Antibody Fv variants against a DUF503 domain-containing protein

The target is a DUF503 domain-containing protein from Planctomycetota: MNLEFYKSNDTVIGIVNIRLVIRSANTLKDKRRIIKSLKDRIKNNFNVSIAETGSLDHCQYSQIGIAMVGNDNRYVNSVLSNLINLIRCANSVELVDYKLEFV

The starting Fv, with heavy (HC) and light (LC) chains each numbered sequentially, is: VH: QVQLQQSGPRLVRPSQTLSLTCAISGDSVSNDESMWSWIRQSPSRGLEWLGRTYTLLGPSNDYAVSVKSRITVNPDTSRNQFTLQLNSVTPEDTALYYCARLGEIPGVVIPAFFYWGQGTLVTVSS VL: QSALTQPASVSGSPGQSITISCTGTSSDVRSLDQLSWYQQHPDKAPKVLLYEVSKRPSGVSSRFSGSKSGNTASLTISGLQAEDQADYHCSSLGSGGKPVFGGGTKLTVL

Modelled complex:
Amino acid sequence: MNLEFYKSNDTVIGIVNIRLVIRSANTLKDKRRIIKSLKDRIKNNFNVSIAETGSLDHCQYSQIGIAMVGNDNRYVNSVLSNLINLIRCANSVELVDYKLEFV
Amino acid sequence: QVQLQQSGPRLVRPSQTLSLTCAISGDSVSNDESMWSWIRQSPSRGLEWLGRTYTLLGPSNDYAVSVKSRITVNPDTSRNQFTLQLNSVTPEDTALYYCARLGEIPGVVIPAFFYWGQGTLVTVSS
Amino acid sequence: QSALTQPASVSGSPGQSITISCTGTSSDVRSLDQLSWYQQHPDKAPKVLLYEVSKRPSGVSSRFSGSKSGNTASLTISGLQAEDQADYHCSSLGSGGKPVFGGGTKLTVL
Repeated sequence: MNLEFYKSNDTVIGIVNIRLVIRSANTLKDKRRIIKSLKDRIKNNFNVSIAETGSLDHCQYSQIGIAMVGNDNRYVNSVLSNLINLIRCANSVELVDYKLEFV
Repeated sequence: QVQLQQSGPRLVRPSQTLSLTCAISGDSVSNDESMWSWIRQSPSRGLEWLGRTYTLLGPSNDYAVSVKSRITVNPDTSRNQFTLQLNSVTPEDTALYYCARLGEIPGVVIPAFFYWGQGTLVTVSS
Repeated sequence: QSALTQPASVSGSPGQSITISCTGTSSDVRSLDQLSWYQQHPDKAPKVLLYEVSKRPSGVSSRFSGSKSGNTASLTISGLQAEDQADYHCSSLGSGGKPVFGGGTKLTVL
């Protein structure tokens, strides 16, 4: 087995953690419906992995984790930054803050 | 290159509906990452964002509170355009109307208006 | 009343630098991180000069620069030229991700 064949430096992983407020949710069921819809639309339109990672039982707060595998930090950053800007403009959730990191 | 071309009547009588159309070239009105807005300008209120249509992260039309009860913004994918309808107009709706698009490149969202239509001066008068 | 406040007018002589301010005055405008600036000549549509406070689109002169401090963003025009005489508008995101505009500033080149 030639391990140098597998030493490509092209694989990168970008991670963004996002905190959201869902002003329109009055119950936990409302929040979960809104967050599920958001997650499904992101997953269907972006090549990312996405999960609610915090505030799972809060009816108006949510923390979302998103990960993207790519071969170029600049490209992965541009895709994740674009996704953040779409969230800034969405009326169903309010962006509190986010942190984008590379592994 | 994205271009926005406006059309519609320039004179509307009070209580009627103001209708304007914005034709798009260089992008698609149904592009999931594009947001399409109507903005008007008058001497008394300056630039005033009225509303938008977009689809990504939930199909949505967002409207300014000041006109929310009277406004509709609709995409038309078959003609690659979007429309403004403003009901029950009064002389205070007299303004220069613009359509506009967020971002510079299709598929890149920047919350700034990089493309504007040429403007349509609409007078609301008997 | 606008959630973004601009001076009604500013003036300067050719070759000088001038600054136009844009101040968030409403809780609906919580951050100016997405603040944009537009130049509008008479009878023309606005044209974006700056986005994300200080970024210039391609084709915009480096004489236009932007900054922010606290609740106030600033557009600076260096080396003022006659063709810079225009209206200048700031815009940001307000509540619900909805754009808001400042009241506009008329720049007169003396």

Every structure and outcome here is predicted by computation, and none is measured.

What happens when the starting HC takes R to M at position 52, Y to V at 54, P to D at 59 and G to Y at 107? The predicted effect is strongly negative. No reliable complex emerges. HC R52 originally hydrogen-bonds to the backbone of target C89, and the HC G107 backbone to target N82, so either change could be costly.

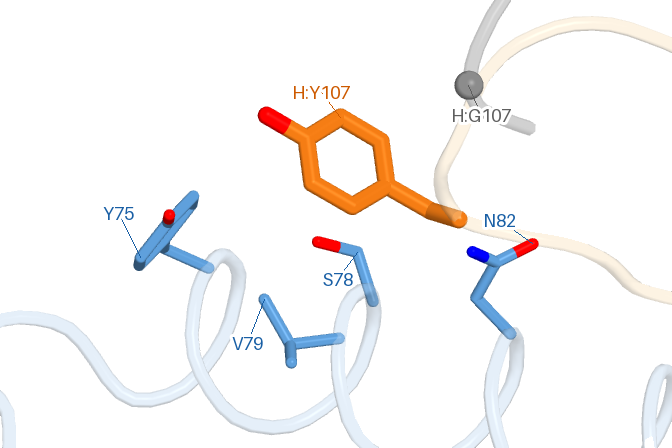
HC G to Y at 107, overlaid on the earlier pose, with the old residue gray, the new orange and target Y75, S78, V79 and N82 blue. In every panel, a dashed line is a polar contact in that particular model; the discussion ignores those that don't recur across predictions.

How about I to L at HC position 110 with R to K at LC position 30? The predicted effect is very negative, leaving the binding mode uncertain. In the start, HC I110 only grazes target N85, while LC R30 rests against target E94. Preserving hydrophobicity and charge is apparently not enough.

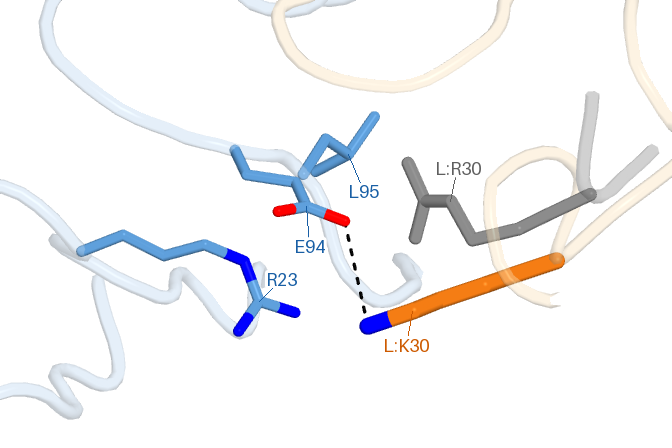
LC R to K at 30, near target R23, E94 and L95.

What does G to S at HC position 107 do alone? It has a large negative predicted effect, with no dependable pose. Glycine may allow a loop conformation that presents its backbone to target N82 and that other residues adopt poorly.

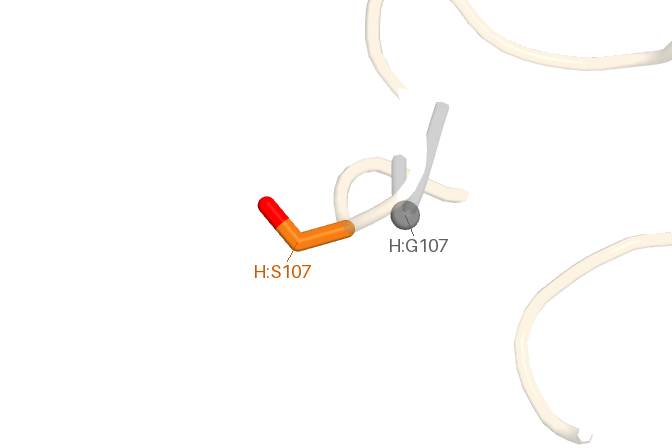
HC G to S at 107, with no target residue close enough to draw.

What follows from HC Y to V at position 54, G to A at 58 and G to E at 107, plus LC R to G at 30? The predicted effect is again strongly negative, and the Fv cannot be placed reliably. Losing HC G107 may suffice, given the previous step.

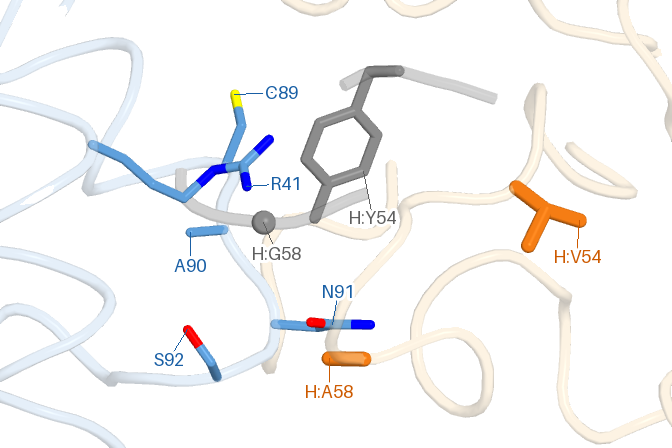
HC G to A at 58 and Y to V at 54, overlaid on the earlier pose near target R41, C89, A90 and N91.

And HC Y to R at position 54, L to V at 102 and V to P at 109, with LC E to D at 52? The predicted effect is sharply negative, without a trustworthy complex. The HC V109 backbone hydrogen-bonds to target N82 and N85, an arrangement that proline, rigid and lacking an amide hydrogen, could disrupt.

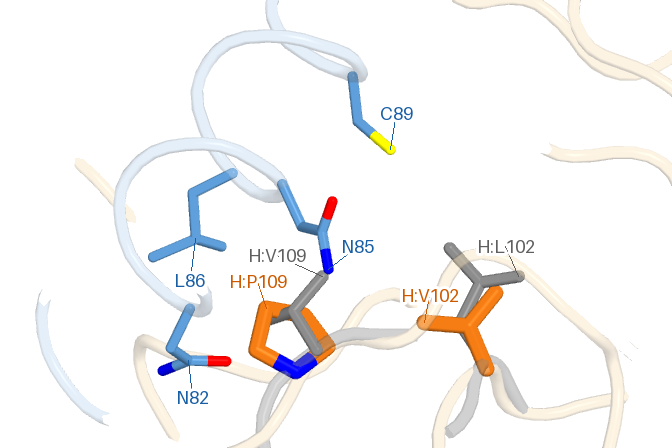
HC V to P at 109 and L to V at 102, overlaid on the earlier pose near target N82, N85, L86 and C89.

What of HC D to H at position 32 and V to L at 109? The predicted effect is about neutral, so the start remains the best design so far. HC L109 keeps the backbone bonds to target N82 and N85, and HC H32 brushes target N45 and L86. HC D62 loses its hydrogen bond to target N91.

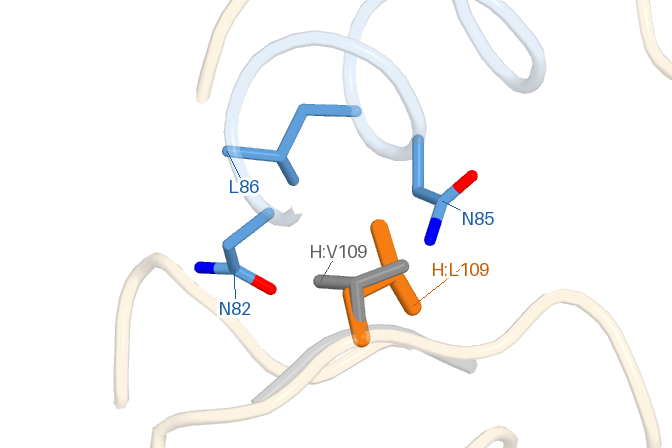
HC V to L at 109, beside target N82, N85 and L86.

How does Y to M at HC position 54 fare? The predicted effect is strongly positive, and the mutation is carried forward. The contacts do not explain why: tyrosine only skims target C89 and A90, and methionine makes no lasting contact. HC L56 also leaves target L86, and HC D62 loses its bond to target N91.

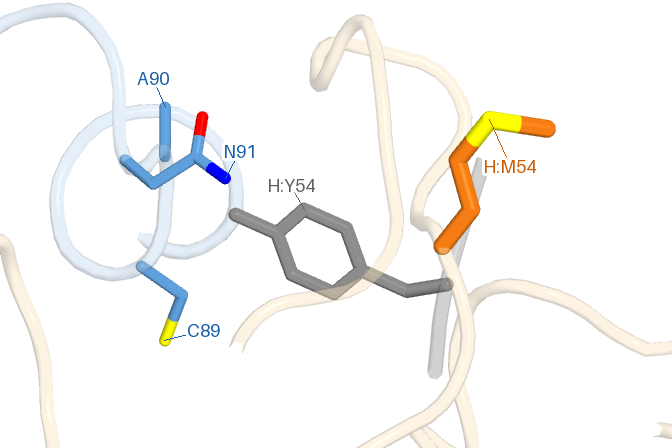
HC Y to M at 54, near target C89, A90 and N91.

What comes of adding HC M to F at position 35 and P to L at 111? The predicted effect is positive, and both are kept. Each retains its contacts, while HC F35 also reaches target L86 and HC L111 reaches target R88. HC G58 and S60 gain hydrogen bonds to target N91. Fuller nonpolar coverage of the target helix probably helps, though neither mutation is tested alone.

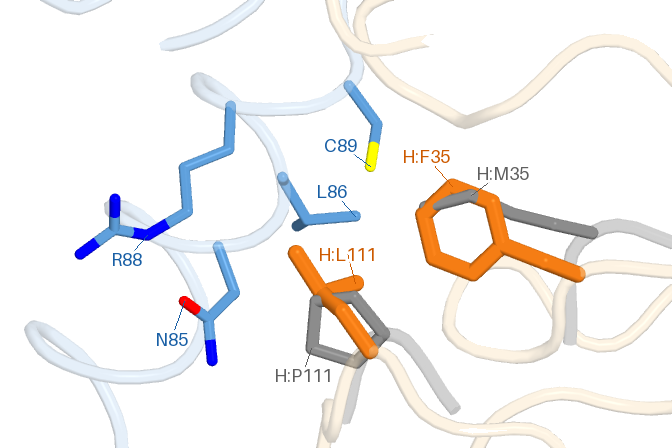
HC P to L at 111 and M to F at 35, beside target N85, L86, R88 and C89.

What if HC takes E to F at position 33 and F to M at 35, while LC takes R to G at 30 and L to F at 93? This step has a negative predicted effect. HC F33 lies against target F46 and L86, but HC M35 no longer reaches L86. LC G30 forfeits a salt bridge to target E94, and LC F93 meets target C89 instead of R88. These losses may outweigh the new packing.

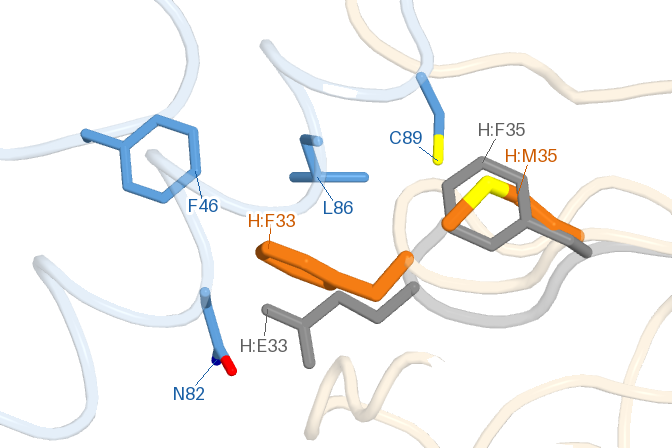
HC F to M at 35 and E to F at 33, near target F46, N82, L86 and C89.

How do HC D to S at position 32, E to D at 33 and L to T at 56 combine with LC L to D at 93? Their predicted effect is negative. LC D93 trades packing on target R88 for a salt bridge, while the smaller, polar HC T56 touches target L86 in place of F46. Charge pairing seems not to repay the lost nonpolar contact.

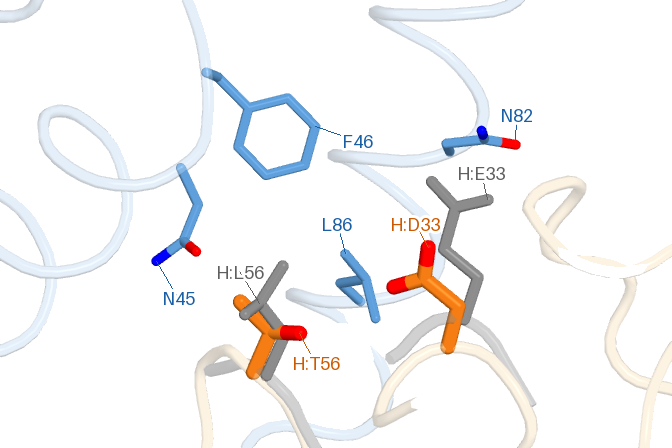
HC L to T at 56 and E to D at 33, near target N45, F46, N82 and L86.

What about HC D to P at position 32, E to F at 33 and L to F at 56, with LC V to L at 29? The predicted effect comes out negative. HC F56 adds target I42 and L86, but HC L57 loses both, along with target I87. HC F33 also presses on target F46 and L86, so the two rings may compete for one patch.

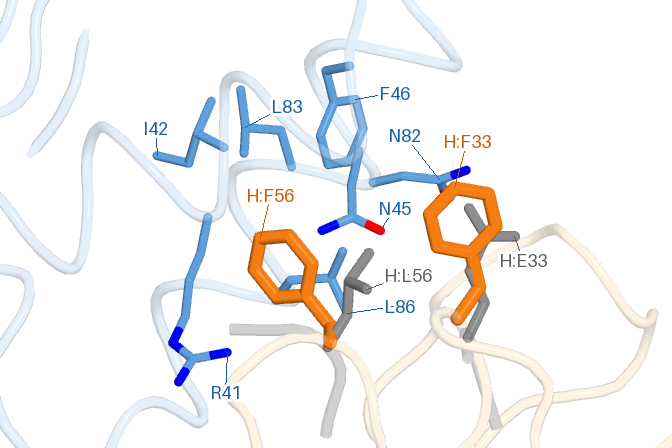
HC L to F at 56 and E to F at 33, beside target I42, N45, F46 and L86.

What results from HC V to H at position 109 and L to Q at 111, with LC R to D at 30 and L to D at 93? The predicted effect is severely negative, and no convincing pose remains. Three nonpolar residues facing the target helix turn polar, and LC D30 may repel target E94, which arginine attracts.

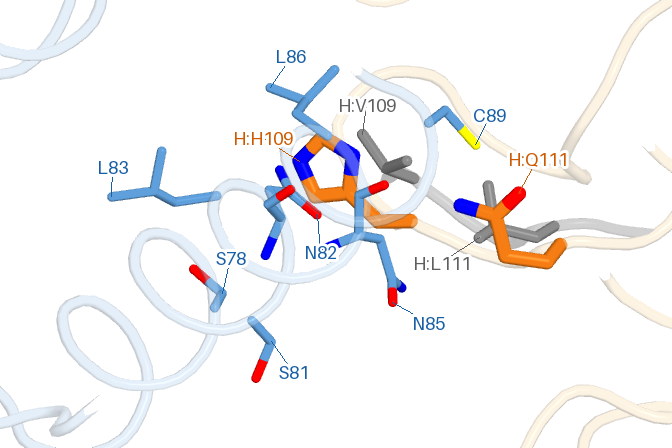
HC V to H at 109 and L to Q at 111, overlaid on the earlier pose near target N82, N85, L86 and C89.

Where do HC D to I at position 32, M to Y at 54, T to R at 55 and L to F at 56 lead? The predicted effect is positive, making this the best design so far. Where HC L56 meets target N45 and F46, HC F56 covers the hydrophobic target residues I42, F46, L83, L86, I87 and A90, partly replacing HC L57. HC I32 settles against target N45 and F46. The restored HC Y54 now hydrogen-bonds to target N91, and HC E33 to target N82, while HC R55 has no stable contact. The ring's value may depend on its neighbours, but no single mutation can be credited.

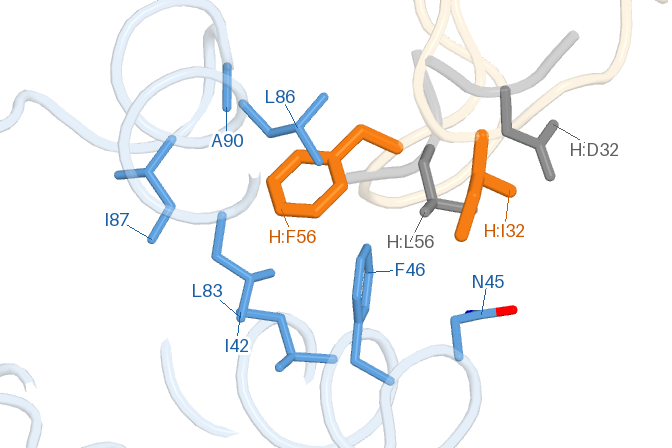
HC L to F at 56 and D to I at 32, among target I42, N45, F46, L83, L86, I87 and A90.

What do HC I to P at position 32 and F to L at 35 bring? They have a negative predicted effect. HC P32 loses target F46, HC L35 loses target L86, and the HC Y54 bonds to target N91 disappear. The smaller side chains probably cover the patch less fully.

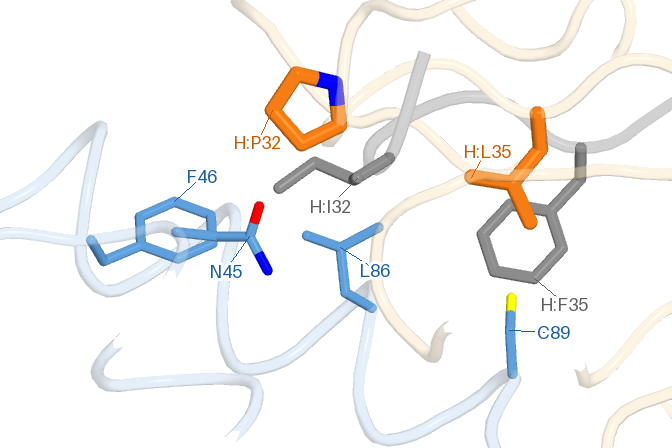
HC I to P at 32 and F to L at 35, near target N45, F46, L86 and C89.

And E to F at HC position 33 with R to G at LC position 30? Here too the predicted effect is negative. HC F33 touches target F46 and L86 as glutamate does, but cannot supply its hydrogen bond to target N82. LC G30 gives up both target E94 and a bond to the target R88 backbone. Either loss could matter.

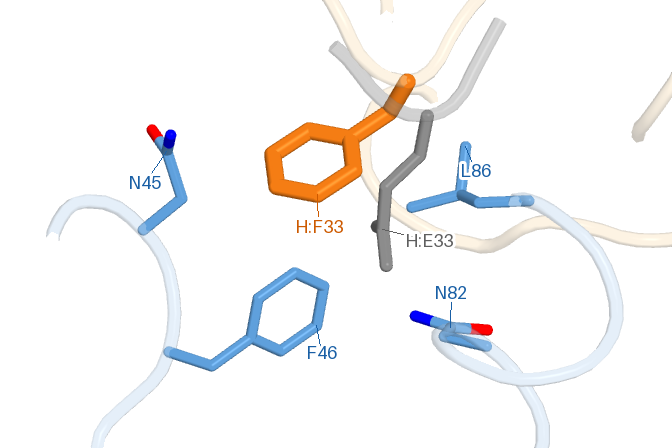
HC E to F at 33, beside target N45, F46, N82 and L86.

How does the design respond to F to I at HC position 56 and E to S at LC position 52? A negative effect is predicted. HC I56 picks up target N45 but misses I42, L83, I87 and A90. Since LC E52 only brushes target N85, the missing ring is the likelier cause.

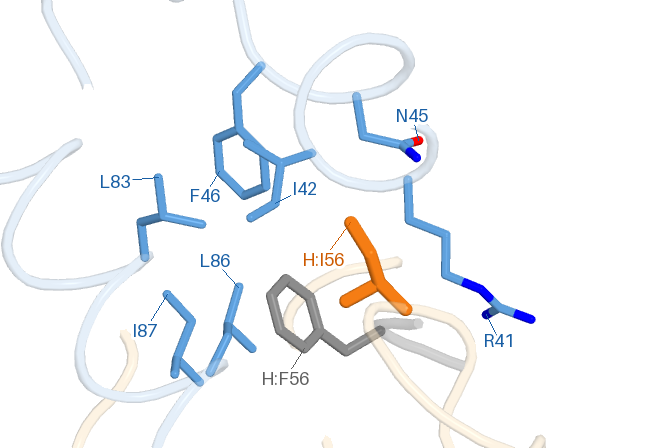
HC F to I at 56, near target I42, N45, F46, L83, L86 and I87.

What happens with HC R to T at position 52 and P to R at 59? The predicted effect is strongly negative. Neither new residue holds a contact. The HC R52 bond to the target C89 backbone goes, as do bonds from HC D62 to target N91 and LC R30 to target R88. Threonine is probably too short, although removing proline may also loosen the loop.

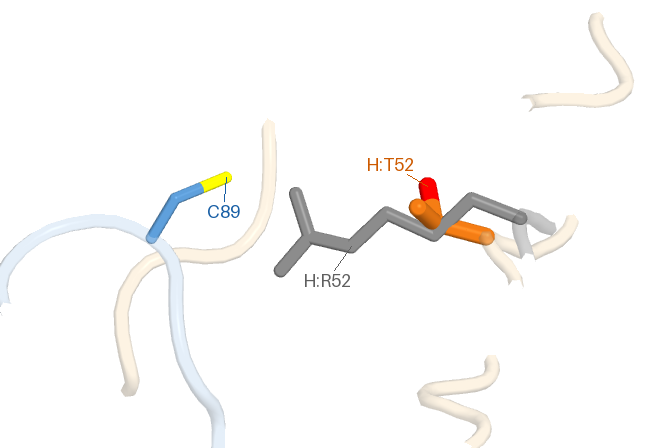
HC R to T at 52, near target C89.

The best design overall, predicted to bind far better than the start, differs from it by HC I32, F35, R55, F56 and L111: VH: QVQLQQSGPRLVRPSQTLSLTCAISGDSVSNIESFWSWIRQSPSRGLEWLGRTYRFLGPSNDYAVSVKSRITVNPDTSRNQFTLQLNSVTPEDTALYYCARLGEIPGVVILAFFYWGQGTLVTVSS VL: QSALTQPASVSGSPGQSITISCTGTSSDVRSLDQLSWYQQHPDKAPKVLLYEVSKRPSGVSSRFSGSKSGNTASLTISGLQAEDQADYHCSSLGSGGKPVFGGGTKLTVL

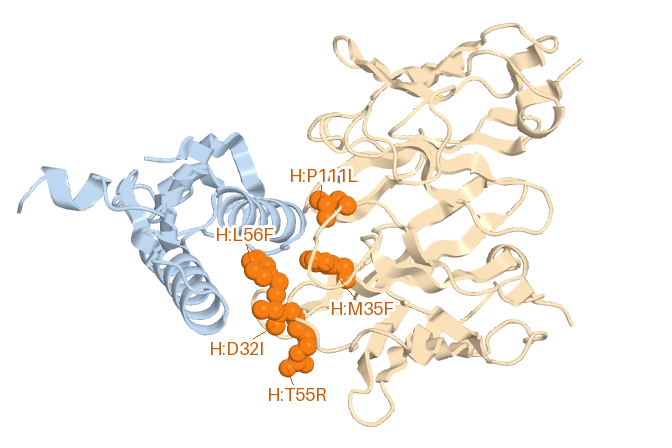
The final complex, with the target pale blue, the binder pale orange and side chains that differ from the start as orange spheres.

The predictions favor nonpolar coverage of the target's helices around I42, L86 and C89, together with nearby F46. That means phenylalanine at HC 35 and 56, with aliphatic side chains at HC 32, 57, 109 and 111 and LC 93. Around this core they favor polar contacts: HC E33 to target N82, HC R52 to the target C89 backbone, HC Y54 and D62 to target N91, and LC R30 to target R88 and E94. The choice at HC 54 seems to depend on context, since methionine does far better in the starting design.

The predictions also favor keeping HC G107 and the backbone bonds from its loop to target N82 and N85. They disfavor variants with proline at HC 109, phenylalanine at HC 33, smaller or polar residues in the core, or a replacement for LC R30, though these cautions rest on mutations made in combination.